The target was a PIN domain-containing protein: MHSIVLDTSVIVGALRSGQGAGNALLREVAQGNLELLATPALFFEYEEVLKRAEHRIVTAMSEDAVDRFLAALASACRPVEIRYRWRPQLPDANDEMLLEAAVNGQADALVTYNLKHFRTASVRFGLRVMQPGTFLMEMRDG

The starting nanobody, numbered sequentially rather than by an antibody scheme, was: QVQLQESGGGLVQPGGSLRLSCAASGTTIRNNLLGWYRQAPGKERELVASIWGERVTDYAESVEGRFTISRDNVKNTLYLQMNSLKPEDTAMYYCRDMLGRSWGQGTQVTVSS

Predicted starting complex, target first:
């Protein structure tokens, strides 16, 4: 079974549109076909971002709906413990958090739209970094 | 609903220690992702320590090795052991359940000589 870390922006996009690859990936997680990995800190970021007014407007979700989604997501998620730390490789602390989760969790991929943010880190850590649609296609073909 | 209340703050000298407590009431806090935030004057709140379940912990780089988060499920209490305190740790400290909607009053930690 494949395992991934999701960039927060992928989750926001998935909740905004039921027709996108991000939403399809969330459905695979819910069905037990895909494993979502996160550290505690990353999951708190999911909560913080999804509760921002600007994001709740585009997802059309009340705070109650966000809470229900996060509770379901947390129950389907495998928590990742940080065992390896390194000097920061990325200028954005949020991107560093994603890298940390993916490397420590031994994820098959980090799924994000911001591929260029991770180009050097991908090579250094041997981490696959992919857009949602690309990963979904590989999961279905493989 | 779970209600969380912070205590244990105070004034300490650099290098000192404090243990913060966060008591939960209401129904169950079995789940599961809990954390400590802090907010210094004029700054945004930041997550400094978190625990998922009983054993999966995470720490901000600025506190790693000095702070230890733990929980006691019998007492329904979350703890933050803070050692080797620095002036930079001066802040209001808040505990949080992931599903919480509001911030409590917090507990003040002041580190000064």
């Amino acid at each position: 079974m494949h395992s991934i870390v999701l960039d927060t922006s992928v989750i926001v996009g998935a909740l905004r549109s039921g027709q996108g690859a991000g939403n399809a990936l969330l459905r695979e997680v819910a069905q037990g076909n895909l494993e979502l990995l996160a550290t505690p800190a990353l999951f708190f970021e999911y909560e913080e971002v999804l509760k921002r007014a600007e994001h709740r407007i585009v997802t059309a979700m009340s705070e109650d709906a966000v809470d229900r989604f996060l509770a379901a997501l947390a129950s389907a998620c495998r928590p990742v413990e940080i065992r390896y730390r390194w000097r920061p490789q990325l200028p954005d602390a949020n991107d560093e958090m994603l890298l940390e989760a993916a490397v420590n969790g031994q994820a098959d991929a980090l799924v994000t739209y911001n591929l260029k943010h991770f180009r050097t880190a991908s090579v250094r850590f041997g981490l696959r970094v992919m857009q949602p649609g690309t990963f979904l296609m590989e999961m279905r073909d493989g | 609903q779970v209600q969380l209340q912070e205590s244990g703050g105070g004034l300490v000298q650099p290098g000192g220690s404090l243990r913060l407590s966060c008591a939960a009431s209401g129904t169950t806090i079995r789940n599961n992702l809990l954390g400590w935030y802090r907010q210094a004057p004029g700054k945004e709140r930041e997550l400094v320590a978190s625990i998922w379940g009983e054993r999966v912990t995470d720490y901000a780089e600025s506190v790693e090795g000095r702070f230890t988060i733990s929980r006691d499920n019998v007492k329904n209490t979350l703890y933050l052991q803070m050692n080797s305190l620095k002036p930079e740790d001066t802040a209001m400290y808040y505990c949080r359940d992931m599903l919480g909607r509001s911030w409590g009053q917090g507990t003040q930690v002041t580190v000064s000589s």

All structures and outcomes here came from computer prediction, not from an assay.

## Design 1: D97G

The binder's D97, in CDR3, had no steady contact with the target. With D97G adopted, the target was predicted to be held far more tightly, and this design became the incumbent.

G97 itself only grazed the target's F44, but its neighbours' contacts shifted. The binder's L99 gained a backbone hydrogen bond to target E47 and packing against L70, while binder Y37 lost its contact with F44 and M98 lost its contact with E47. Glycine may have let the loop settle better, or it may have helped to remove an acid near the acidic E47.

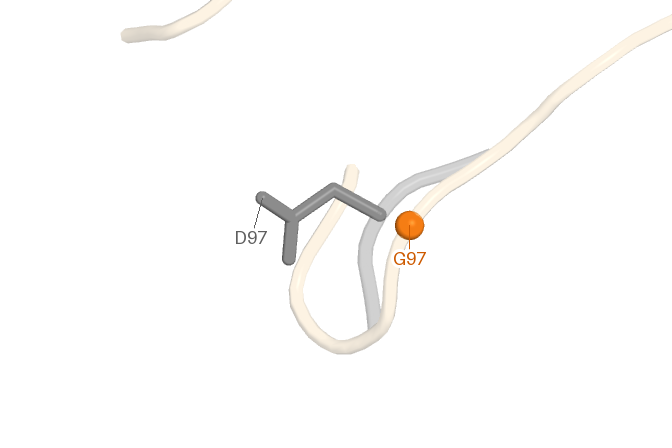
D97G is shown with the old side chain in gray and the new in orange; target residues are blue in close-ups, though none is near enough to appear here. Here and below, any dashes link polar atoms that lie close in one sampled model; a bond that most other predictions lack is treated as absent in the text.

## Design 2: L34W/T57N/Y59E

In CDR1, L34 grazed the target's F44. In CDR2, T57 brushed target E81 and I82, and the backbone of Y59 hydrogen-bonded to target R85. With L34W/T57N/Y59E, the incumbent was roughly matched as a predicted binder, so it stayed.

W34 and N57 remained marginal, and E59 kept the backbone bond, which needs no particular side chain. The binder's E64 lost its salt bridge to R85, while S50 and D58 picked up packing on target P40 and I82, respectively. These shifts may have been minor or may have cancelled.

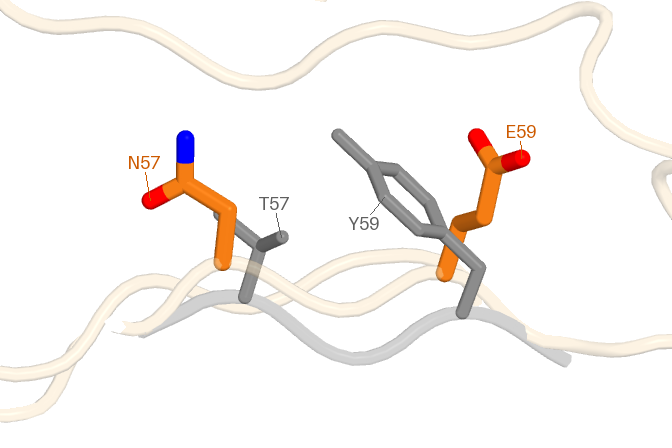
Y59E and T57N are shown, with no target residue near enough to draw.

## Design 3: V56A/Y59N/M98I

V56 in CDR2 lay against the target's P40, P79 and E81, and Y59 made its backbone bond to R85. M98 in CDR3 rested on target F43 and A74. The V56A/Y59N/M98I variant was predicted to gain affinity, and all three changes were carried forward.

I98 now packed against the target's F43, F44 and E47, while A56 kept P40 and N59 only skimmed R85. The binder's N31 also reached target A74, and D58 packed against A41. A branched hydrophobic residue fitting both phenylalanines is a plausible explanation, but no change was tested alone, so none can take the credit.

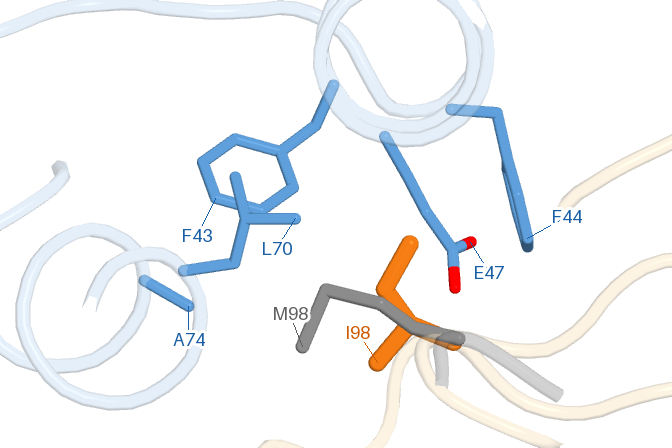
M98I is shown with target F43, F44, E47, L70 and A74.

## Design 4: I51L

I51 in CDR2 made only glancing contact with the target's P40. With I51L present, the binder's modelled hold loosened, and the change was dropped.

L51 was just as peripheral, but the binder's D58 lost its hydrogen bond to the backbone of target A41. Position 51 probably helps set the shape of CDR2, where moving a side chain's branch point could displace residues that do touch the target.

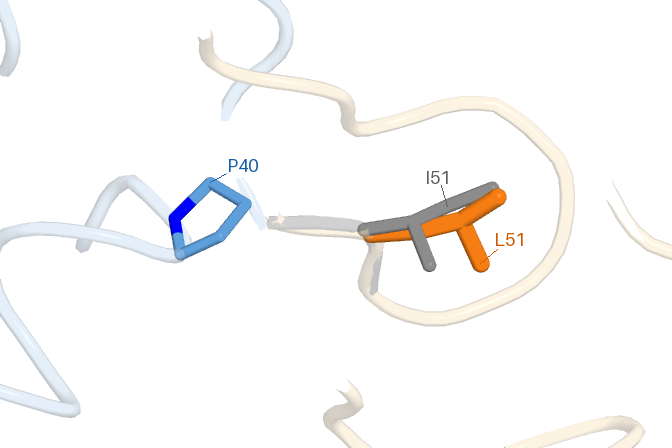
I51L is shown beside target P40.

## Design 5: R30K/D58S/L99Q

R30 in CDR1 leaned on the target's A71. D58 in CDR2 packed against target P40 and A41, bonded to the A41 backbone and sat near the like-charged target E100. L99 in CDR3 covered target D67, L70 and A71 and made a backbone bond to E47. With R30K/D58S/L99Q adopted, the target was expected to be held about as tightly, and the incumbent stayed.

K30 had no steady contact and Q99 only brushed D67, but S58 kept both the packing and the hydrogen bond at A41. The binder's R55 gained packing on target E81. Relief of charge repulsion at position 58 may have offset the lost leucine contacts, though the effects could not be separated.

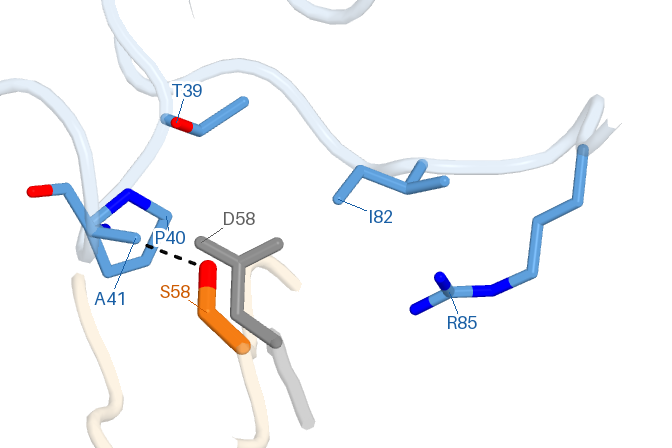
D58S is shown with target T39, P40, A41, I82 and R85.

## Design 6: L33S

L33 in CDR1 sat against the target's P40, F43 and F44. Once L33S was made, the incumbent was by far the better predicted binder, and leucine stayed.

The variant could not be placed on the target with confidence, so there were no new contacts to read. Serine is short and polar, and it most likely left bare a hydrophobic patch that leucine had covered. As a lone change, this was direct evidence that the modelled interface depended on position 33.

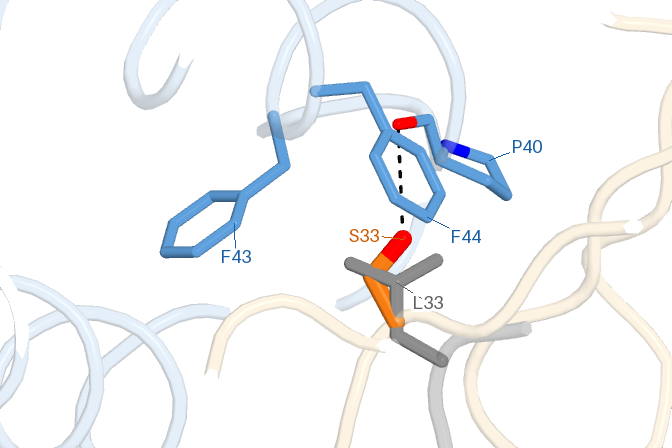
L33S is shown with target P40, F43 and F44.

## Design 7: N31Y

N31 in CDR1 rested against the target's A74. The N31Y variant was predicted to keep about the incumbent's affinity and was not taken up.

Y31 packed against A71 instead, roughly a turn away on the same target helix. Trading one small alanine contact for another apparently made little use of the large ring.

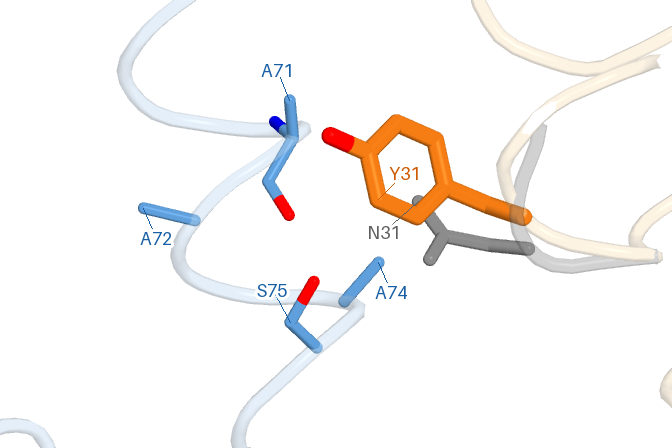
N31Y is shown with target A71, A72, A74 and S75.

## Design 8: R101Y

R101 in CDR3 formed salt bridges with the target's D64 and D67, although it also lay near the positive K51. With R101Y present, the computed hold loosened greatly, so arginine was kept.

Y101 found no steady partner. The binder's L99 also lost its backbone bond to target E47, and N31 came off A74. A neutral tyrosine cannot replace arginine's charge pairing with this acidic patch, and those bridges probably also steadied the loop. They appeared to be worth much more than any repulsion from K51 cost.

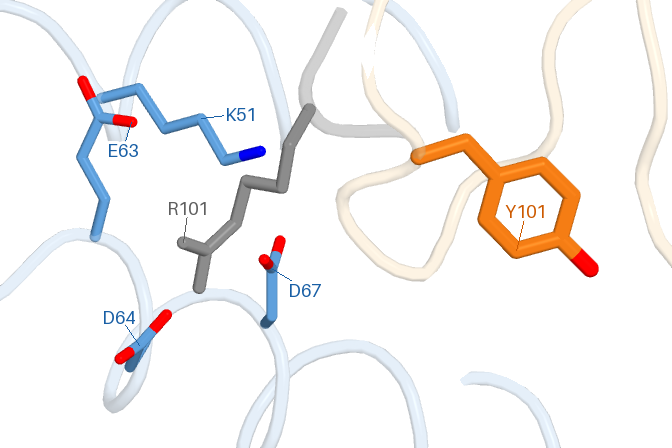
R101Y is shown with target K51, E63, D64 and D67.

## Design 9: R55H

R55 in CDR2 only skimmed the target's E81. With R55H adopted, the target was predicted to be held about equally tightly, and the incumbent remained.

H55 skimmed E81 in the same way, and no other contacts changed. Although arginine and glutamate carry opposite charges, this pair had not formed a steady salt bridge, so there was probably little to lose.

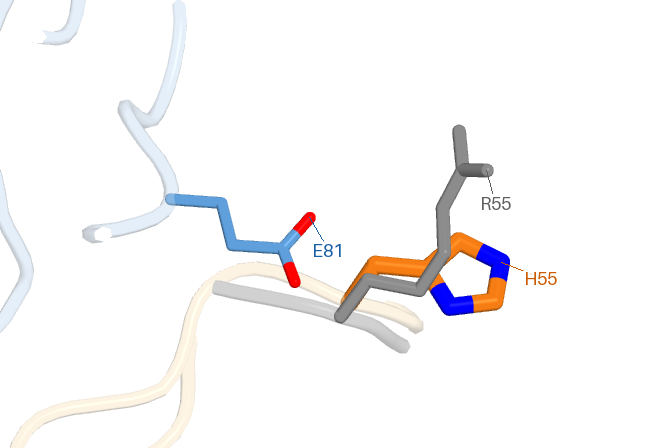
R55H is shown beside target E81.

## Design 10: D58Y/R96F/L99F

D58 in CDR2 touched the target's P40 and bonded to the A41 backbone. In CDR3, R96 formed a salt bridge with target E47, close to K51, while L99 bonded to E47 and lay across D67, L70 and A71. Against D58Y/R96F/L99F, the incumbent was much the better binder in the prediction, and the set was discarded.

No reliable bound arrangement emerged. Removing the charge that paired with E47 could have contributed, as could crowding from three aromatic rings, but the loss could not be assigned to any one change.

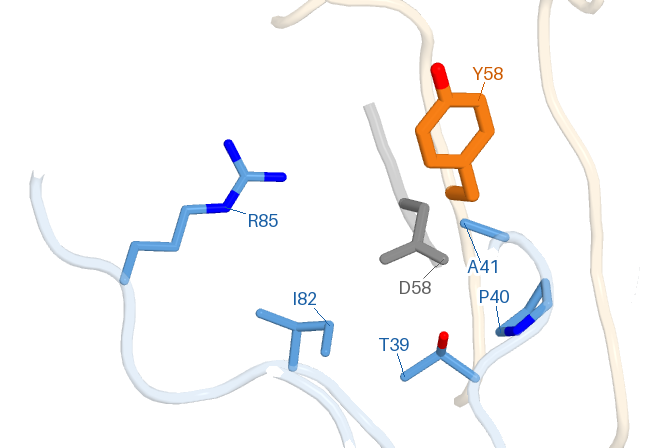
D58Y is shown with target T39, P40, A41, I82 and R85.

## Design 11: S50V

S50 in CDR2 sat against the target's F44. The S50V variant was predicted to lose a great deal of affinity, and serine was retained.

V50 touched both P40 and F44, but the binder's D58 lost its packing on P40 and its bond to the A41 backbone, and N31 left target A74. The bulkier, branched valine probably crowded D58 out of position. Even beside a hydrophobic patch, an added hydrophobic contact can cost more than it brings.

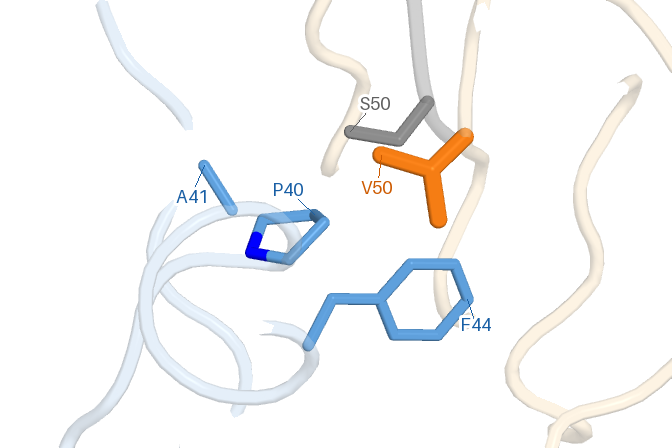
S50V is shown with target P40, A41 and F44.

## Design 12: L33S/R55L/L99I

L33 in CDR1 covered the target's P40, F43 and F44, and R55 in CDR2 brushed E81. L99 in CDR3 had its backbone bond to target E47 and its packing on D67, L70 and A71. With L33S/R55L/L99I present, the modelled hold loosened sharply, and none of the changes was kept.

Again the binder could not be positioned with confidence. L33S alone had done the same, so it was probably enough to explain the result. The other two changes did not rescue it, and little else could be learned about them.

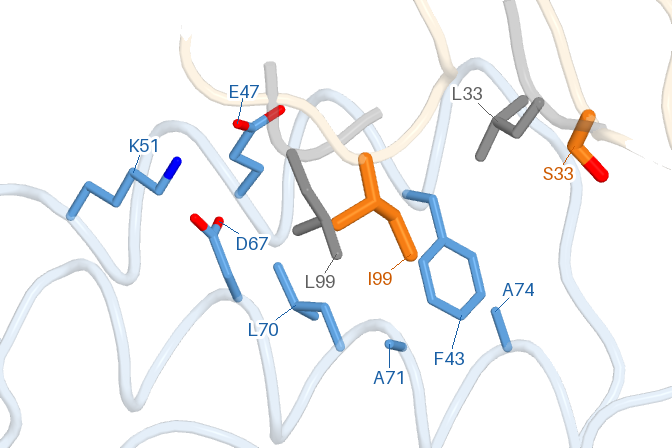
L99I and L33S are shown with target F43, E47, K51, D67, L70, A71 and A74.

## Design 13: G100S

The binder's G100, in CDR3, lightly touched the target's E47. With G100S adopted, the target was predicted to be held more tightly, and this became the incumbent.

S100 touched E47 just as lightly, and the binder's N31 lost its contact with target A74, so the contacts did not explain the gain. Serine allows fewer backbone conformations than glycine and might have steadied the loop, but that is conjecture.

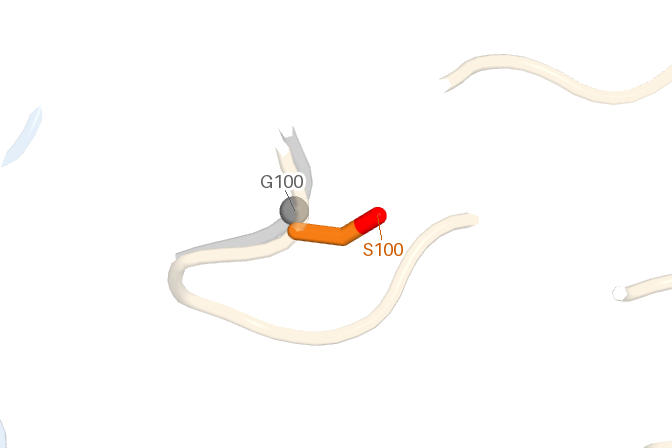
G100S is shown, with no target residue within drawing range.

## Design 14: N31G

In this incumbent, N31 of CDR1 had no steady target contact. When N31G was made, the incumbent was about matched in predicted binding and stayed in place.

G31 made no steady contact either. Together with the earlier tyrosine result, this suggested that the interface was largely indifferent to side-chain size here.

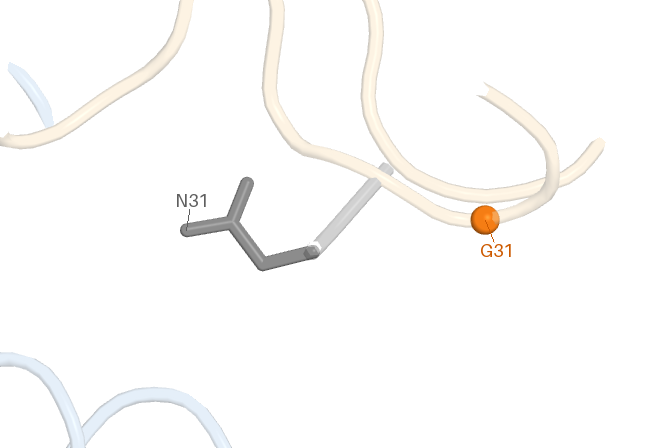
N31G is shown with the old binder laid onto the new pose and no target residue close enough to draw.

## Design 15: R55N/A56V/L99N

In CDR2, R55 grazed the target's E81, and A56 rested on P40 and P79. L99 in CDR3 packed against target E47, D67, L70 and A71 and kept its backbone bond to E47. The R55N/A56V/L99N variant was predicted to lose affinity and was set aside.

N55 had no steady contact, while V56 added E81. N99 kept the E47 bond and the D67 packing and bonded to the D67 backbone, but gave up L70 and A71. The binder's Y37 and S50 came off target F44, W52 gained T39, and D58 exchanged its A41 bond for a salt bridge with R85. The new polar contacts apparently did not repay the lost packing and backbone bond, though no single change could be blamed.

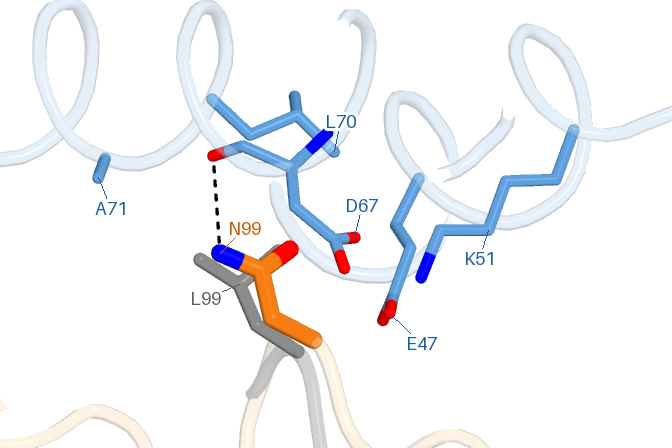
L99N is shown with target E47, K51, D67, L70 and A71.

## What the predictions favored

The best was design 13, which carried V56A/Y59N/D97G/M98I/G100S, had a confidently modelled interface and was predicted to bind far better than the start: QVQLQESGGGLVQPGGSLRLSCAASGTTIRNNLLGWYRQAPGKERELVASIWGERATDNAESVEGRFTISRDNVKNTLYLQMNSLKPEDTAMYYCRGILSRSWGQGTQVTVSS

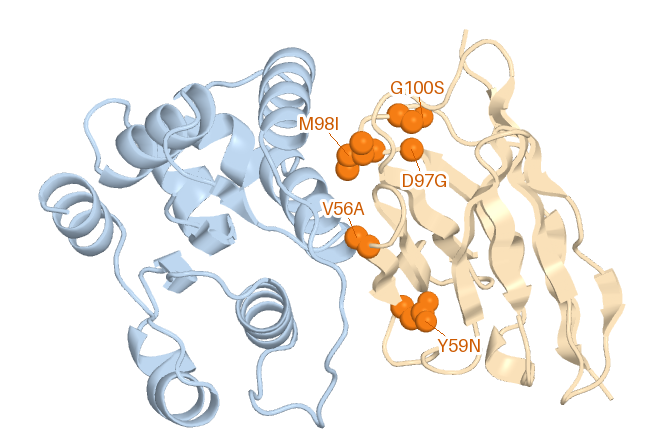
The whole final complex is shown with the target pale blue, the binder pale orange and the side chains that differ from the start as orange spheres.

The predictions favored hydrophobic cover over the target's P40, F43 and F44. The binder's L33 was the clearest requirement, joined there by I98 and by Y37, L47 and W52, three residues that were never varied. The target's acids were met by positive side chains: binder R101 at E63, D64 and D67, and R96, never changed alone, at E47.

In CDR3, the predictions preferred glycine to aspartate at 97 and serine to glycine at 100. Leucine at 99 covered target L70 and A71, although one set containing glutamine there broke even. In CDR2, they favored a small serine at 50, isoleucine at 51, and a residue at 58, such as aspartate or serine, able to bond to the target's A41 backbone. Every design seen to lose that bond fared worse.

Binder positions 31 and 55 tolerated the single changes tried but offered no predicted gain. The changes to avoid were a small polar residue at 33, loss of the positive charge at 101, added bulk at 50, and aromatic rings at 58, 96 and 99 together.